Q: Which surface of the target is the binder meant to cover?

A: The target is a ComEA family DNA-binding protein from Cyanobacteriota, possibly just one domain of it. The site is a patch of helices and loops, where nonpolar side chains lie among polar and charged ones. Every structure and binding outcome here is a prediction, with no experimental measurement behind it.

Q: Here is the target sequence: MSLDQPKSPFIKLRGQLNPLRQRLQSDPYCRLQSYQEVKLAAELGFCLDVNRATVDDWLRLPGLSIHQARSLVSLSHAGVAFHCLEDVAAALGMPPAALTPLLPVLDFRYYDPAEAAGLVPVRVNQATVDDLCQVPRIDPQTARAIIYDRNWRGPFQNAAEFQQRLHVPPDWMAHLIHYLRF

And here is the starting minibinder, 70 residues long: MSEEARFERWRRRFKRRFNGDSDFLSDEELLEAFLNILQYRSERYGREGFTEEAFDRFFRRLRRYRRRRR

The first step is Leu30Ile + Tyr40Trp in binder helix 2, plus Gly49Gln in a loop. What do the old residues touch, and is binding gained or reduced?

A: Their contacts are unknown, since the start has no reliable docked position. Predicted binding is gained, and this becomes the working design. Ile30 rests against target Ser74, while Trp40 covers target Glu86, Asp87 and Ala90 and hydrogen-bonds to Asp87. Gln49 makes no lasting contact. The broad indole ring may anchor the helix, though no mutation is tested alone.

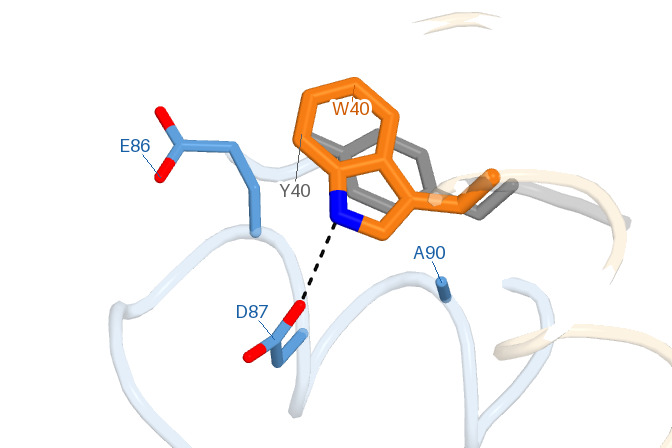
Tyr40Trp beside target Glu86, Asp87 and Ala90, with the old side chain gray, the new one orange and target residues blue. Throughout, dashed lines are the polar contacts of just the one model drawn; the text follows the consensus of the predictions, so the two can differ.

Q: In helix 2, Glu29 hydrogen-bonds to target His67, Asn36 to target Ala90's backbone, and Arg41 to target Ala81's backbone while salt-bridging target Asp87. Would a Glu29Gln + Asn36Phe + Arg41Lys variant lose grip?

A: Yes, its predicted grip would loosen sharply, leaving no dependable pose. Disturbing these polar links together is probably too costly, so the working design stands.

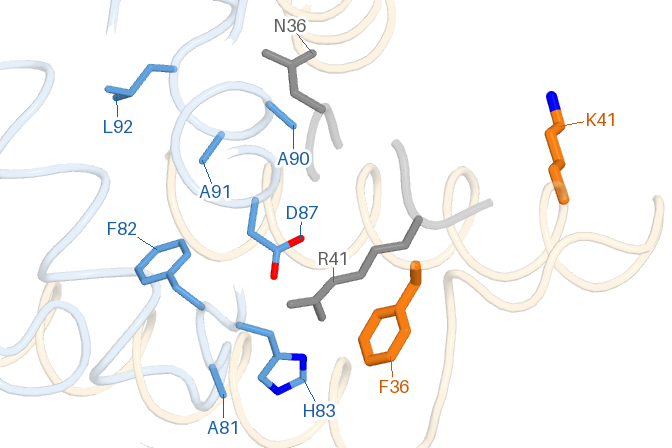
Asn36Phe + Arg41Lys, overlaid on the earlier pose near target Ala81, Asp87 and Ala90.

Q: Ala33 in helix 2 sits against target Leu75 and Ala91; Lys15 in helix 1 and loop residue Leu25 have no regular target partner. Does binding survive Lys15Arg + Leu25Glu + Ala33Gln intact?

A: Yes, it is predicted to improve, and all three mutations are kept. Gln33 retains alanine's contacts and adds a hydrogen bond to target Ser71, a plausible source of the gain, as the other two remain off the interface. Neighboring packing also rearranges, with Ile30 reaching target Leu75 and Phe58 leaving it.

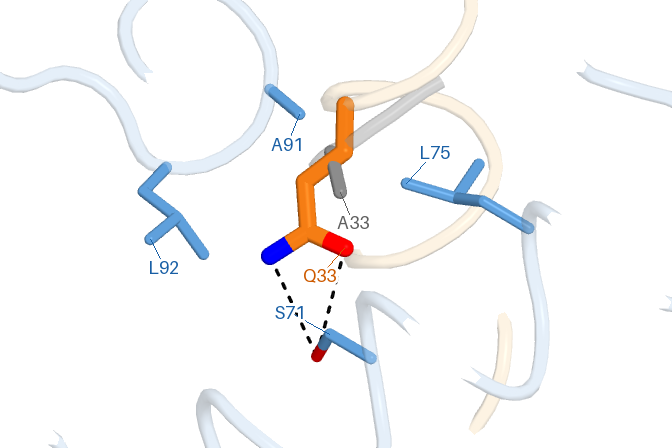
Ala33Gln with target Ser71, Leu75, Ala91 and Leu92.

Q: Does Ala5Glu + Arg16Glu + Gln33Pro leave binding intact? It replaces that glutamine and two helix 1 residues without stable target contacts.

A: No, it impairs modelled binding and is dropped. Pro33 still meets target Leu75 and Ala91 but loses the bond to Ser71. Proline also lacks a backbone amide hydrogen and may distort helix 2.

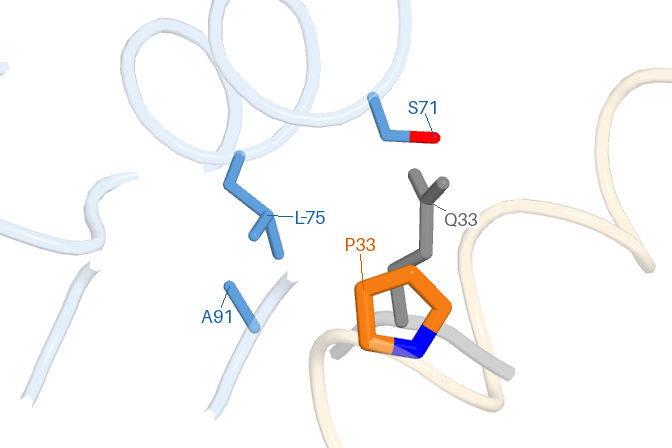
Gln33Pro with target Ser71, Leu75 and Ala91.

Q: A turn beyond Gln33, Ile37 contacts target Phe82 and Ala91, and in helix 3, Arg61 leans on target Ala78. Is binding gained or reduced with Gln33Asn + Ile37Phe + Arg61Ser?

A: Greatly reduced, in the prediction. The binder shifts: Phe37 meets target Leu75, Val80, Ala90 and Ala91, and Ser61 bonds to target Ser74, but the bonds to target Ser71 and His67 disappear. Asparagine may be too short, and phenylalanine bulky enough to displace the helix.

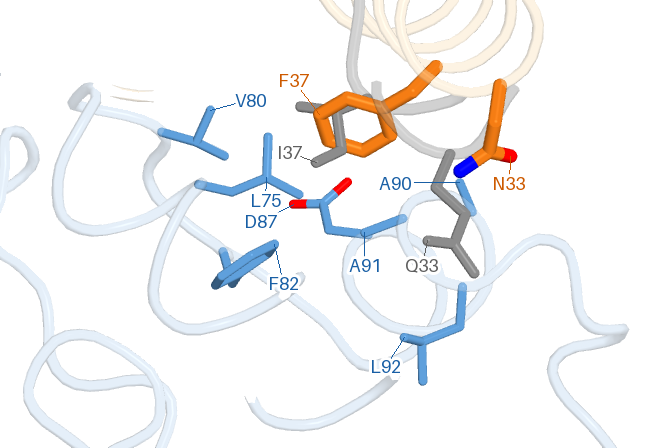
Ile37Phe + Gln33Asn among target Leu75, Val80, Ala90 and Ala91.

Q: Would an Asn36Trp + Ile37Asn + Trp40Met variant lose grip? These helix 2 residues together cover target Phe82, Glu86, Asp87, Ala90 and Ala91.

A: Yes, its computed grip would loosen severely, with no convincing placement left. Likely causes include a polar amide in a nonpolar spot at 37 and the loss of the ring and its hydrogen bond at 40.

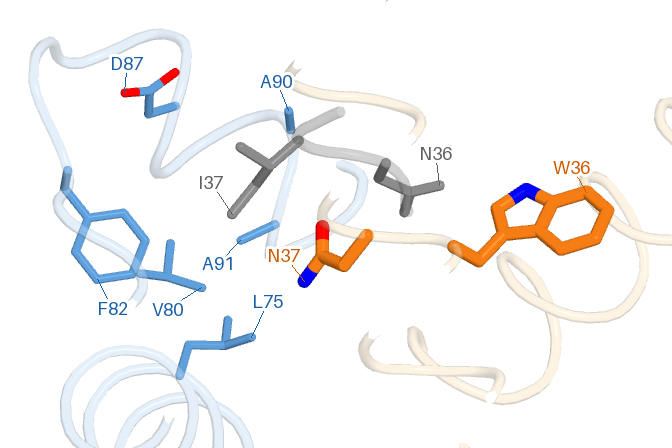
Asn36Trp + Ile37Asn, overlaid on the earlier pose near target Phe82, Ala90 and Ala91.

Q: Asn36 bonds to target Ala90, while Arg57 and Arg68 in helix 3 only graze target Ala78 and His77, respectively. Does binding survive Asn36Ser + Arg57Gln + Arg68Phe intact?

A: Yes, predicted binding is about the same, so the working design stays. Ser36 just brushes target Ala90, Gln57 still grazes target Ala78, and Phe68 finds no consistent partner. The Asn36 hydrogen bond appears dispensable.

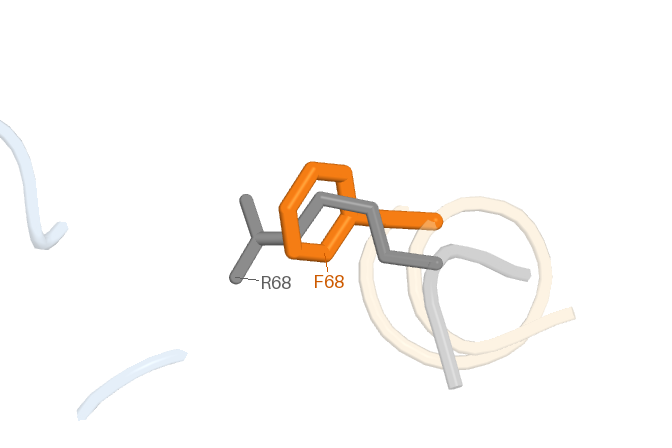
Arg68Phe, with no target residue near enough to draw.

Q: Arg41 links to target Ala81, His83 and Asp87, Arg61 lies on target Ala78, and Arg66 in helix 3 skims target Ser74. Does Arg41Lys + Arg61Met + Arg66Glu leave binding intact?

A: No, it badly impairs predicted binding, and no clear pose emerges. Lysine keeps the charge but lacks arginine's spread of hydrogen-bond donors. That may explain why both Arg41Lys variants fare poorly, although each carries other mutations.

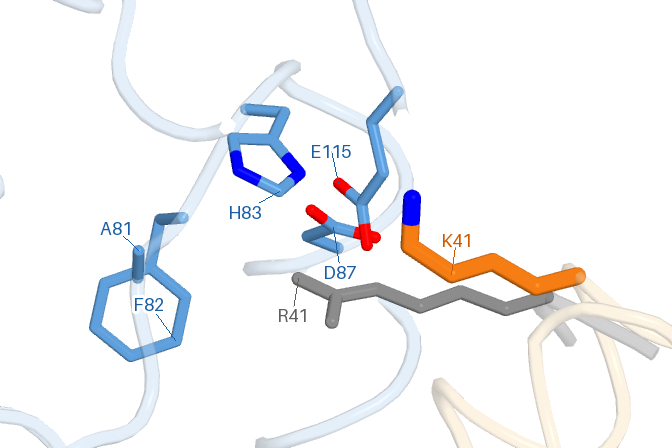
Arg41Lys, overlaid on the earlier pose near target Ala81, His83 and Asp87.

Q: Phe34 in helix 2 touches target Val80, Ile37 touches target Phe82 and Ala91, and Leu62 in helix 3 touches target Ala78. Is binding gained or reduced with Phe34Tyr + Ile37Asn + Leu62Met?

A: Heavily reduced, by prediction, and the binder no longer docks reliably. As in the earlier Ile37Asn variant, the nonpolar patch probably offers buried polar groups little in exchange for the water they shed.

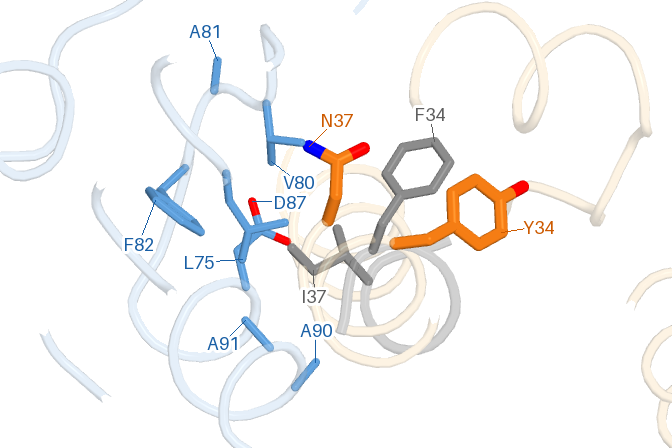
Ile37Asn + Phe34Tyr, overlaid on the earlier pose near target Val80, Phe82 and Ala91.

Q: Ser22, in the loop before helix 2, has no persistent target contact. If the Ser22Pro variant were made, would it lose grip?

A: No, its grip is expected to tighten, and Pro22 joins the working design. It stays off the target, but Ile37 trades target Phe82 for Val80, and Phe58 regains target Leu75. Proline may stiffen the loop and help seat the helices.

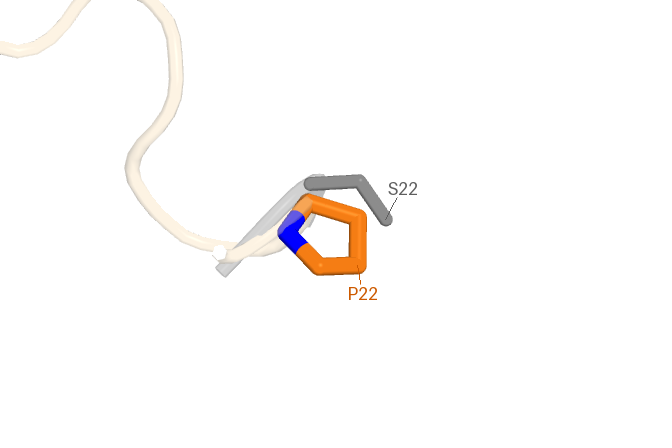
Ser22Pro, with no target residue close enough to show.

Q: Glu3 in helix 1 is off the interface, Gln33 bonds to target Ser71, and Arg57 grazes target Ala78. Does binding survive Glu3Leu + Gln33Pro + Arg57Glu intact?

A: No, it weakens in the model. Pro33 keeps only target Ala91, and neither Leu3 nor Glu57 holds a contact. Again, a missing hydrogen bond and a strained helix are plausible reasons.

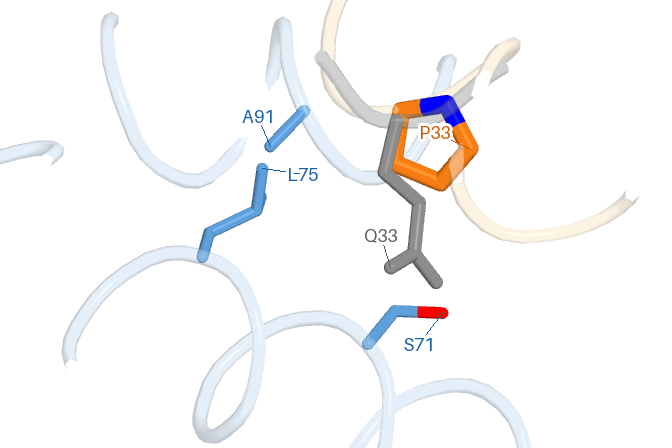
Gln33Pro beside target Ser71, Leu75 and Ala91.

Q: Glu29 bonds to target His67; in helix 3, Tyr65 lies against target His77 and Glu53 has no target partner. Does Glu29Asp + Glu53Lys + Tyr65His leave binding intact?

A: No, computed binding suffers greatly. His65 still reaches target His77, but Asp29 loses target His67 and the binder moves. Aspartate may be too short despite having the same charge.

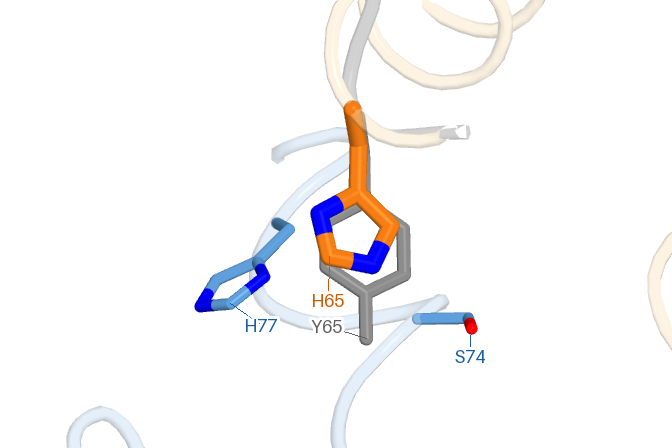
Tyr65His with target Ser74 and His77.

Q: In helix 3, Phe58 nestles among target Leu75, Ala78 and Val80, Leu62 meets target Ser74 and Ala78, and Arg57 brushes that alanine. Is binding gained or reduced with Arg57Trp + Phe58Tyr + Leu62Gly?

A: Predicted binding is sharply reduced, without a trustworthy pose. Glycine removes packing and may destabilize the helix, while tyrosine's hydroxyl may suit the nonpolar surroundings poorly.

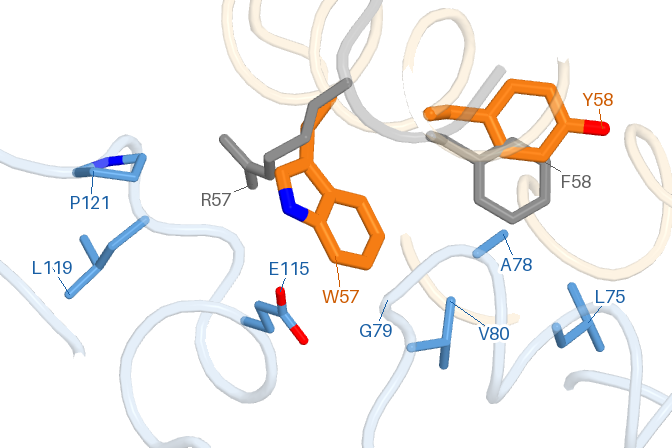
Arg57Trp + Phe58Tyr, overlaid on the earlier pose near target Leu75, Ala78 and Val80.

Q: Would an Arg61Thr + Leu62Lys + Tyr65Arg variant lose grip? That face of helix 3 covers target Ser74, His77 and Ala78.

A: Yes, its modelled grip would loosen greatly. Thr61 keeps target Ala78, but Lys62 and Arg65 make no lasting contact, and Phe58 leaves target Leu75 and Val80. Charges in place of packing side chains probably unseat this helix.

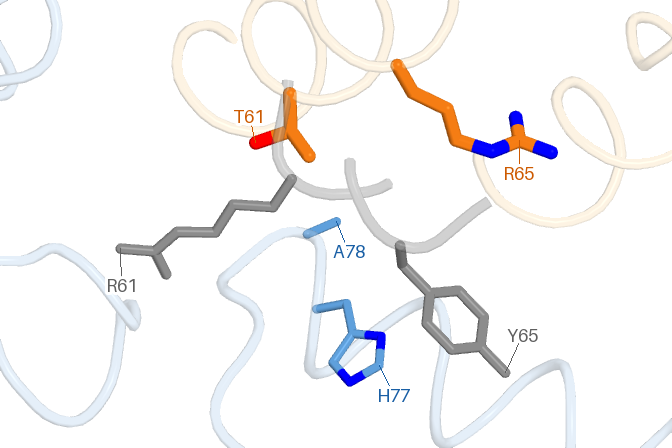
Arg61Thr + Tyr65Arg with target His77 and Ala78.

Q: Arg41 holds target Ala81 and Asp87, loop residue Gln49 skims target Ala117, and Phe58 occupies the nonpolar patch. Does binding survive Arg41Asn + Gln49Arg + Phe58Tyr intact?

A: No, it is predicted to weaken drastically, with no settled docking. Short, neutral asparagine cannot form the salt bridge, though Phe58Tyr may share the blame.

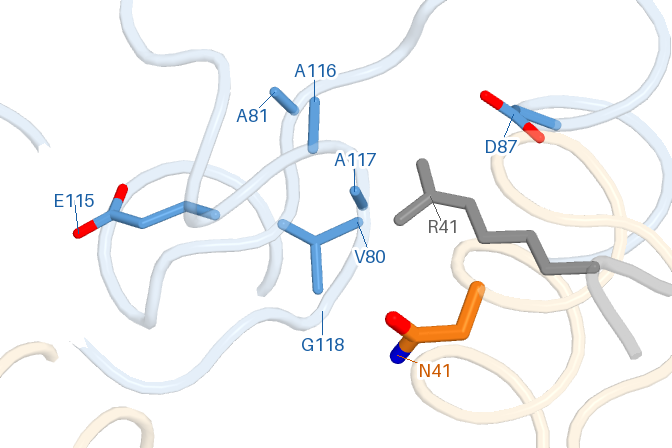
Arg41Asn, overlaid on the earlier pose near target Ala81 and Asp87.

Q: Does Glu29Gln + Arg47Val + Glu53Lys leave binding intact? Glu29 pairs with target His67, whereas Glu53 and loop residue Arg47 lack steady target partners.

A: No, it strongly impairs predicted binding. The pose changes, and Gln29 merely grazes target Ser71. Every replacement of Glu29 accompanies a large loss, suggesting that both length and charge matter, although Glu53Lys also recurs.

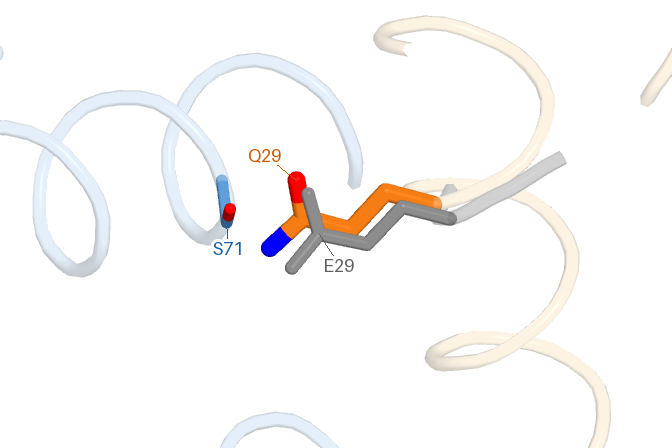
Glu29Gln with target Ser71.

Q: Phe24, in the loop before helix 2, makes no sustained target contact. Is binding gained or reduced with Phe24Tyr?

A: Greatly reduced, as computed. Tyr24 also stays off the target, yet the binder shifts, Ile37 loses target Val80, and Phe58 loses target Leu75. Direct contacts don't explain this; the hydroxyl may disturb the binder's own packing.

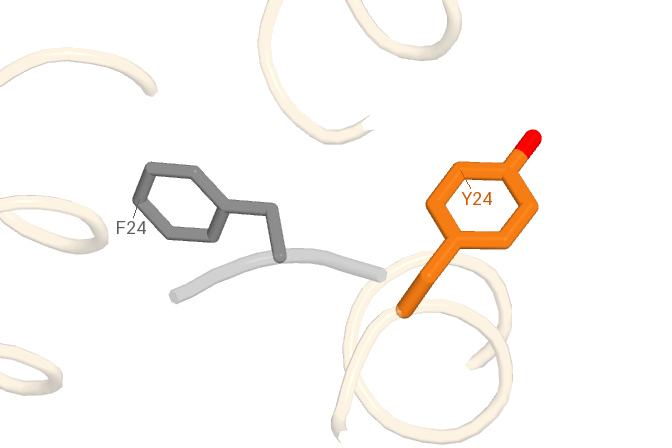
Phe24Tyr, with no target residue within drawing range.

Q: Which design comes out best overall?

A: The one carrying Ser22Pro + Lys15Arg + Leu25Glu + Leu30Ile + Ala33Gln + Tyr40Trp + Gly49Gln. It is predicted to bind far better than the start, with a confidently modelled interface.

Its sequence is: MSEEARFERWRRRFRRRFNGDPDFESDEEILEQFLNILQWRSERYGREQFTEEAFDRFFRRLRRYRRRRR

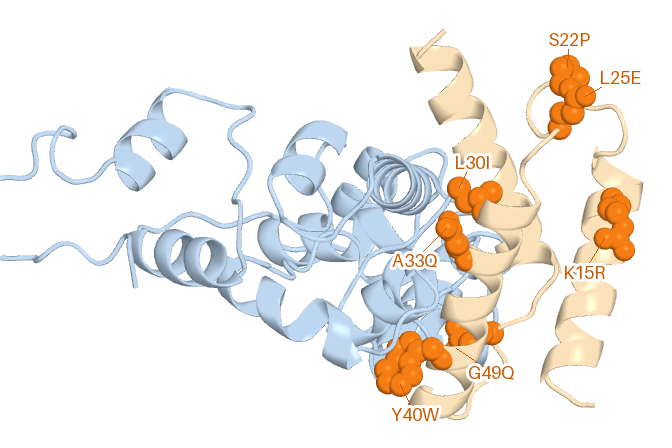
The final complex, with the target pale blue, the binder pale orange and side chains that differ from the start as orange spheres.

Q: What does this target want from a binder?

A: The predictions favor a nonpolar center, with binder Ile30, Phe34, Ile37, Phe58 and Leu62 covering target Leu75, Ala78, Val80 and Ala91, and binder Arg61 and Tyr65 packing alongside on target Ala78 and His77. Around it they favor long hydrogen-bonding side chains: Glu29 for target His67, Gln33 for target Ser71, and Trp40 and Arg41 for target Asp87. Binder position 36 appears to tolerate serine.

They disfavor polar or charged groups in the center, shortened polar side chains at binder positions 29, 33 and 41, and proline within helix 2, though these lessons come from combined mutations. The single mutations point to the binder's supporting loop, where the predictions favor proline at 22 and phenylalanine over tyrosine at 24.